The target is a STAS domain-containing protein from Rubinisphaera.

Target sequence: MSEYTKNFQPFYFSLEPNGKIAVVRFKHPRLSEEDNIEQLGFELMHIVDQLGYNQIILSMKGVEWVTSSILGKLIHLHRHLQRINGELALCELAPGVVDVMETSRLHTYFCILPGVEESIAQFETEK

Starting minibinder sequence: NSEVEILVELFKSLDKEDLIDVLEDLADNSGPEYIIIFAEALERMGDEEVVEVFKEILKRRLQ

The two are predicted to dock like this:
């Protein structure tokens, strides 16, 4: 267990290290504009910038609603990871979240997989 | 109205560099019918600079 993860207590999610992979599990069923979206963005970027992960899995299990502003933060994380040759996967999306992804054409922009195990397997298949 | 409105809200939520990246990906991975929808969303944002950037993206894809 690293000292970095010991000092990081994000509000919006729990962080579950899995070797070189950071598994993120959101704590709240609604990620909406009524939340502190900038804090969510900072918490996600902390995983990369301070904790040094370049392989991140976002488990959306239990998340029933996301807004465009939240999707914007995920896009920003994705771009940041791309710049350092890292990877991002989203998984366990509820039907309502899938609908938003498809409507905004982000279902092809993001790597979307059924679950955490499938996402780990995808990351272990080096290109 | 719903697809365009969702895209306007998404595009407004992005800083310019993120927006350009998304537009490049969408241009690469979308058919002509969606390109028209993206253009309409960008026009509704009213940001002439972003509209010009999107035109440049499409121009490069055609060459």
């Amino acid at each position: 267990m690293s000292e970095y993860t010991k000092n990081f207590q994000p509000f919006y999610f729990s962080l579950e290290p899995n070797g070189k992979i950071a598994v993120v599990r959101f704590k709240h069923p609604r990620l909406s504009e009524e939340d502190n979206i900038e804090q969510l963005g900072f918490e996600l970027m902390h995983i990369v910038d301070q904790l040094g992960y370049n392989q991140i899995i976002l488990s959306m299990k239990g998340v029933e609603w996301v807004t465009s502003s939240i999707l914007g933060k995920l896009i920003h994380l994705h771009r940041h990871l791309q710049r350092i040759n890292g990877e991002l996967a989203l998984c366990e999306l509820a039907p309502g979240v899938v609908d938003v992804m498809e409507t905004s054409r982000l279902h092809t922009y993001f790597c979307i997989l059924p679950g955490v195990e499938e996402s780990i397997a995808q990351f272990e298949t080096e290109k | 109205n719903s697809e365009v409105e969702i895209l306007v809200e998404l595009f407004k939520s992005l800083d310019k560099e993120d927006l350009i990246d998304v537009l490049e990906d969408l241009a690469d991975n979308s058919g002509p019918e969606y390109i028209i929808i993206f253009a309409e969303a960008l026009e509704r944002m009213g940001d002439e600079e972003v509209v010009e950037v999107f035109k440049e993206i499409l121009k490069r894809r055609l060459q």

All structures and effects on binding are computed predictions, plausible but not measured.

## Step 1: positions 14 and 18

The binder receives L to A at position 14 and D to N at position 18. Its loop residue L14 rests against target G72 and I75, while D18, in helix 2, hydrogen-bonds to target H76 and forms a salt bridge with R79. For predicted binding, the pair is very harmful. No reliable complex emerges, possibly because a hydrophobic contact and a charge pair are removed together. The starting design remains the parent.

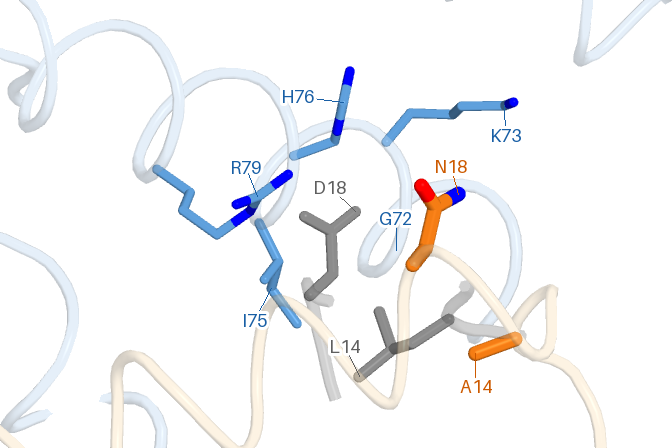
L to A at position 14 and D to N at position 18, with old side chains gray, new ones orange and target residues, including G72, I75, H76 and R79, blue. Each close-up shows one of several predicted models, with close polar atoms joined by dashes; the text counts only contacts that most of the models share.

## Step 2: positions 6 and 18

D to N at position 18 now accompanies I to V at position 6, where the helix 1 isoleucine touches target T103. Compared with the parent, this variant is predicted to have lower affinity. Its placement is uncertain. Neutralizing binder D18 is a plausible liability in both steps, although neither isolates it.

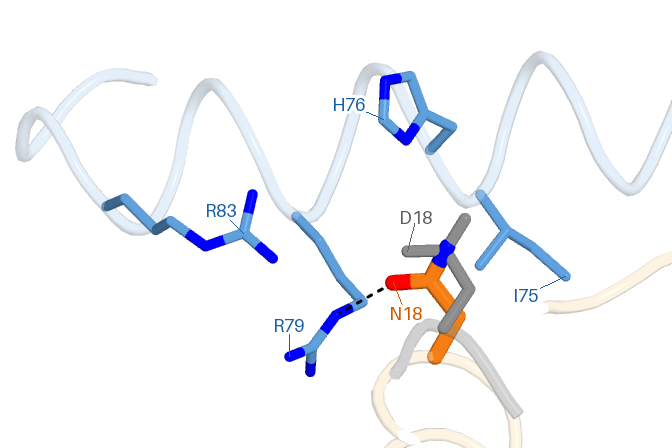
D to N at position 18, near target H76, R79 and R83.

## Step 3: positions 25 and 38

The mutations are D to L at position 25 (helix 2) and F to E at position 38 (helix 3), whose original residues contact target Y109 and R105, respectively. Predicted affinity worsens sharply. The binder has no dependable placement, and replacing an aromatic ring with a charge may disturb its own packing.

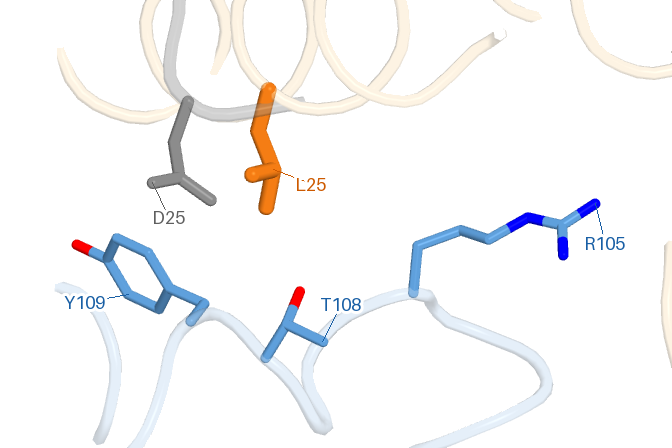
D to L at position 25, near target R105, T108 and Y109.

## Step 4: position 22

V to L at position 22 enlarges a helix 2 residue lying against target I75 and Y109. In modelled binding this is an improvement, and the variant becomes the parent. The leucine keeps target Y109 and exchanges I75 for L106, while binder D21 loses its salt bridge to target R79. The longer side chain probably fills this hydrophobic patch better.

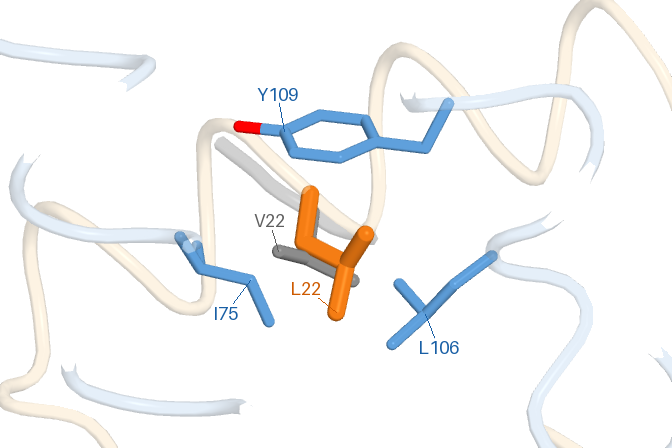
V to L at position 22, with target I75, L106 and Y109.

## Step 5: positions 9 and 10

Helix 1 receives E to R at position 9 and L to Y at position 10. Binder E9 only grazes target S68, whereas L10 sits among target L71, I75 and L106. Computed target engagement is greatly reduced. No bound arrangement is well defined; tyrosine may be too large and polar for this aliphatic site.

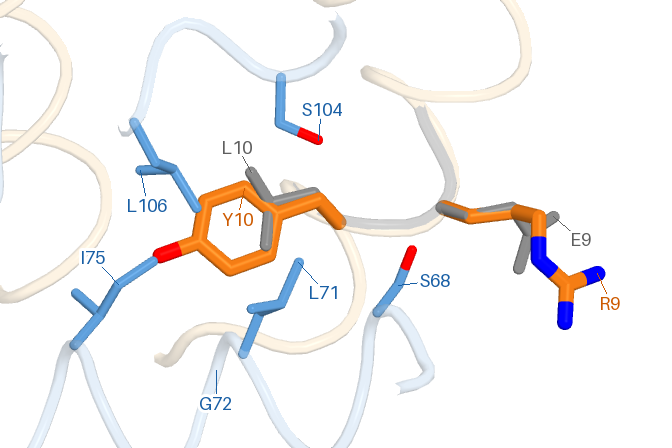
E to R at position 9 and L to Y at position 10, overlaid on the parent's pose, with target S68, L71, I75 and L106.

## Step 6: position 13

S to Y at position 13 replaces a helix 1 serine that hydrogen-bonds to the backbone of target S68. This binder underperforms the parent in predicted binding. The tyrosine lies against target S68 and S69 without that bond, and a bulky aromatic ring may be a poor match for these small polar residues.

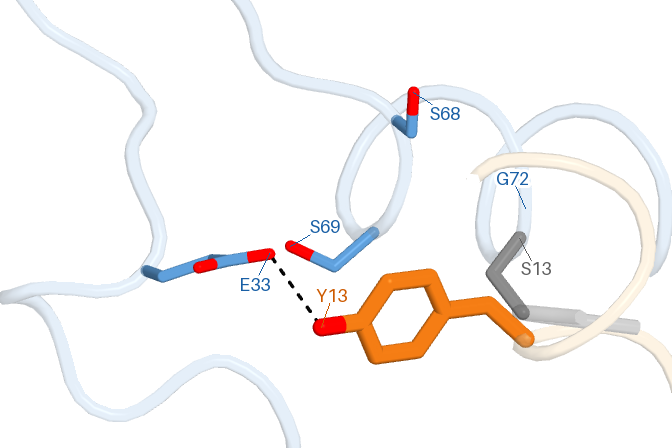
S to Y at position 13, near target E33, S68 and S69.

## Step 7: positions 14 and 22

L to A at position 14 is combined with L to E at position 22. The first leucine contacts target G72 and I75, the second L106 and Y109. For modelled binding, the combination is highly detrimental. The complex is unresolved, plausibly because one mutation shrinks a hydrophobic contact and the other puts a charge into one.

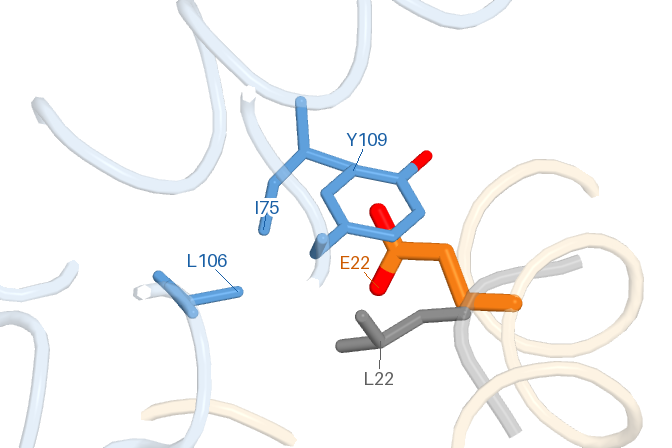
L to E at position 22, overlaid on the parent's pose, with target I75, L106 and Y109.

## Step 8: position 10

L to A at position 10 shortens the side chain facing target L71, I75 and L106. Relative to the parent, it is predicted to reduce affinity greatly. The binder can no longer be placed reliably, which suggests that this leucine is a hydrophobic anchor.

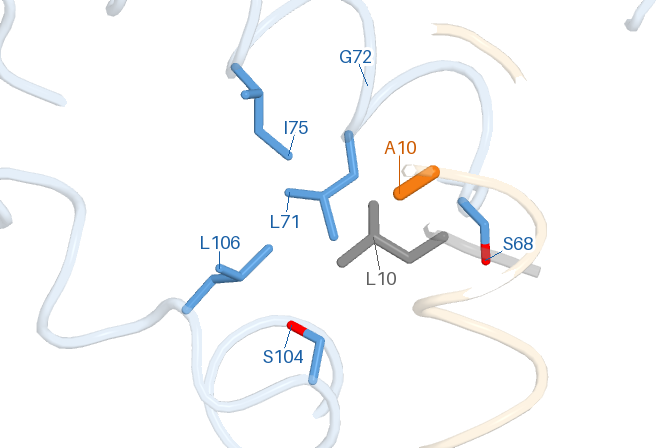
L to A at position 10, with target L71, I75 and L106.

## Step 9: positions 18 and 38

The mutations are D to E at position 18, which engages target H76 and R79, and F to H at position 38, which touches target R105. Expected affinity worsens. Binder H38 retains its contact, and E18 keeps the hydrogen bond to target H76 but not the salt bridge to R79, which passes to binder D21. In helix 1, I6 gains a backbone hydrogen bond to target S68, S13 loses its own, and L10 leaves target L106. The longer acid may shift the binder, although H38 could contribute.

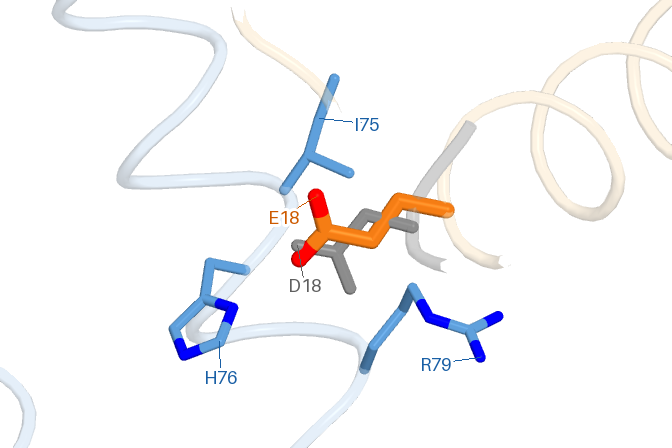
D to E at position 18, with target I75, H76 and R79.

## Step 10: position 10

L to M at position 10 substitutes an unbranched side chain for the leucine contacting target L71, I75 and L106. Computed binding shows a regression from the parent. Methionine keeps target I75 and L106 but trades L71 for S104, and binder D21 loses its hydrogen bond to target Y109. Together with alanine and tyrosine, this suggests a preference for leucine's size and shape.

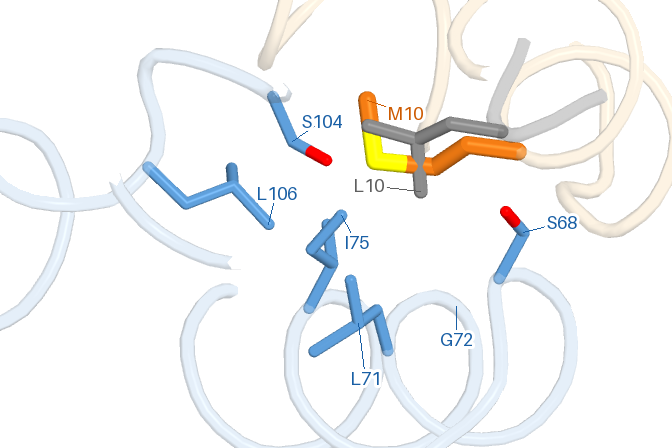
L to M at position 10, with target L71, I75, S104 and L106.

## Step 11: positions 13 and 25

S to E at position 13 accompanies D to K at position 25. The serine bonds to the backbone of target S68, and the aspartate touches target Y109. Predicted engagement improves, and both mutations are carried forward. Binder E13 contacts target S68 and S69, while K25 keeps target Y109 and adds a hydrogen bond to Q82. Tyrosine made the same contacts at position 13 without benefit, so the gain may come from lysine's reach or the altered charges, but neither mutation is tested alone.

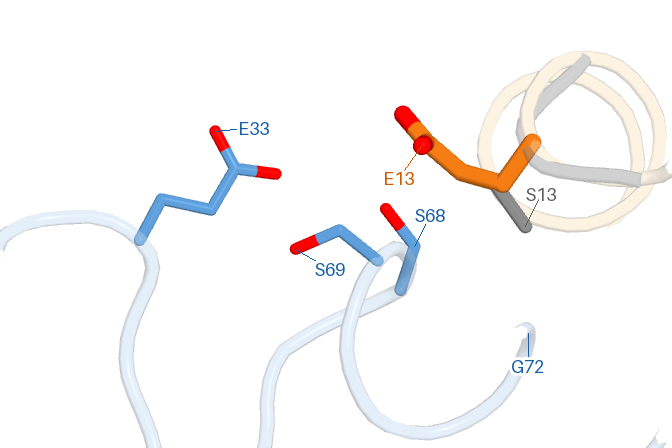
S to E at position 13, near target E33, S68 and S69.

## Step 12: positions 7 and 51

L to F at position 7 alters a helix 1 contact with target S104, and V to I at position 51 alters a helix 4 residue with no consistent target contact. This binder is predicted to outperform the parent and replaces it. Its F7 spans target S104 and R105, while I51 still makes no lasting contact. Binder E17 and D18 gain packing against target R79, and binder F38 leaves target R105. The broader ring may explain the gain, though I51 could act through the fold.

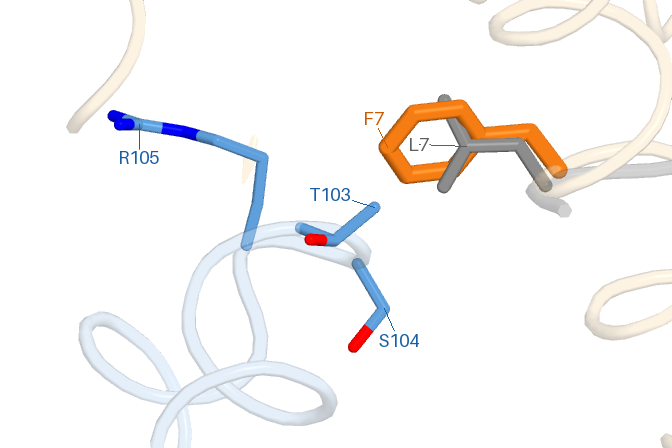
L to F at position 7, with target T103, S104 and R105.

## Step 13: positions 9 and 14

E to K at position 9, which skims target S68, is paired with L to V at position 14, which covers target G72 and I75. For predicted binding, the pair is harmful. Binder K9 stays peripheral and V14 reaches only target I75, perhaps because valine is too short to fill the space over glycine. Binder E17 loses target R79, binder D18 loses packing against target H76 but gains a salt bridge to R83, and binder E13 approaches the like-charged target E33.

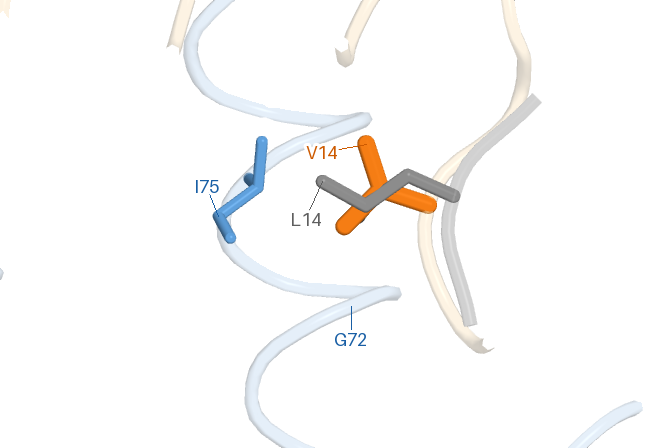
L to V at position 14, with target G72 and I75.

## Step 14: positions 7 and 21

F to A at position 7 removes the ring over target S104 and R105. D to E at position 21 lengthens a helix 2 acid that touches target R79 and hydrogen-bonds to Y109. Compared with the parent, these mutations are predicted to reduce affinity. Binder A7 has no stable contact, whereas E21 keeps its partners and adds packing against target Y109. Binder L22 and F38 pick up target L106 and R105, respectively, but probably cannot compensate for the missing ring.

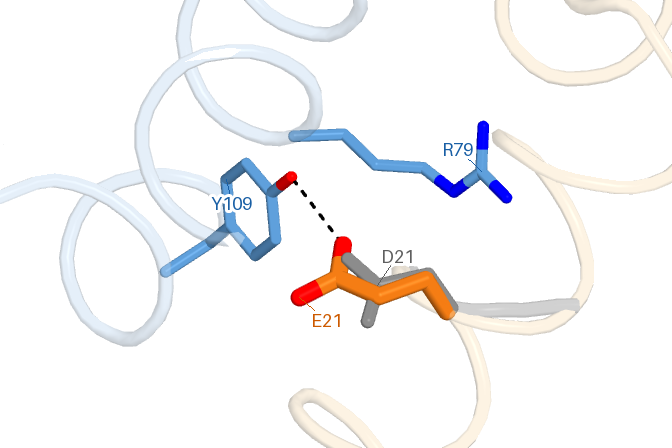
D to E at position 21, with target R79 and Y109.

## Step 15: positions 17 and 26

Helix 2 receives E to D at position 17, a salt-bridge partner of target R79, and L to V at position 26, which leans on target R105. Modelled affinity declines. Binder D17 still touches target R79, with a backbone hydrogen bond in place of the salt bridge, and V26 contacts target R105 and Y109. The shorter acid may not reach the arginine's charge.

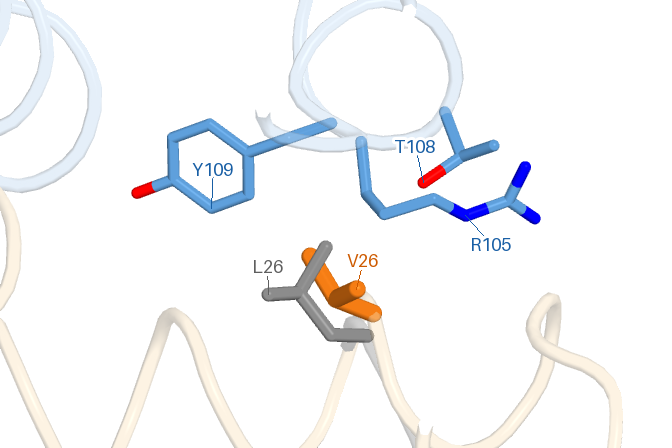
L to V at position 26, with target R105, T108 and Y109.

## Step 16: positions 18 and 29

D to W at position 18 replaces the acid engaging target H76 and R79. N to Q at position 29 extends a helix 2 residue that makes a backbone hydrogen bond with target R105 and touches T108. Predicted binding shows a large regression from the parent. No trustworthy complex results; tryptophan cannot form the salt bridge and may crowd the target helix.

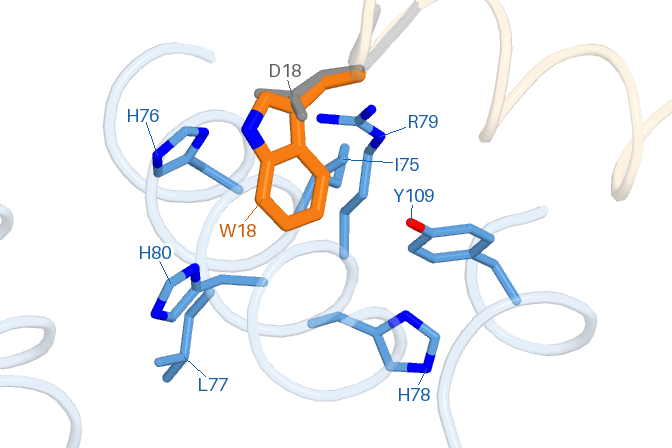
D to W at position 18, overlaid on the parent's pose, with target H76, R79 and H80.

## Final design

The best design is that of step 12, with much better predicted binding than the start. It carries L to F at position 7, S to E at position 13, V to L at position 22, D to K at position 25 and V to I at position 51.

Final sequence: NSEVEIFVELFKELDKEDLIDLLEKLADNSGPEYIIIFAEALERMGDEEVIEVFKEILKRRLQ

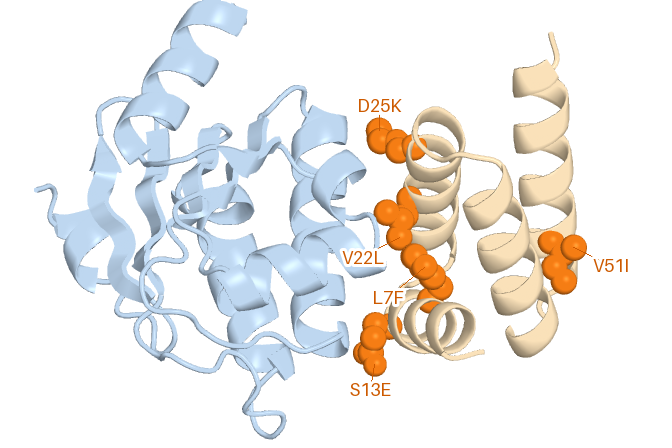
The final complex, with the target pale blue, the binder pale orange and side chains that differ from the start as orange spheres.

## What the predictions favor

The predictions favor leucines at binder positions 10, 14 and 22, covering the hydrophobic surface of target L71, G72, I75, L106 and Y109. Single mutations support this at positions 10 and 22, whereas most other preferences rest on paired changes. Beside this patch, target H76 and R79 appear to suit acids of particular lengths: glutamate at binder position 17 and aspartate at 18, with binder D21 bonding to target Y109. Around target R105, the favored binder presents an aromatic F7, packing from L26 and Y34, and hydrogen bonds from N29 and S30. Binder E13 and K25 are favored as a pair.

The predictions argue against replacing binder L10 or placing tyrosine at position 13. Less directly, they disfavor shortening F7, L14 or E17, introducing an acid at position 22 or 38, and neutralizing or enlarging D18.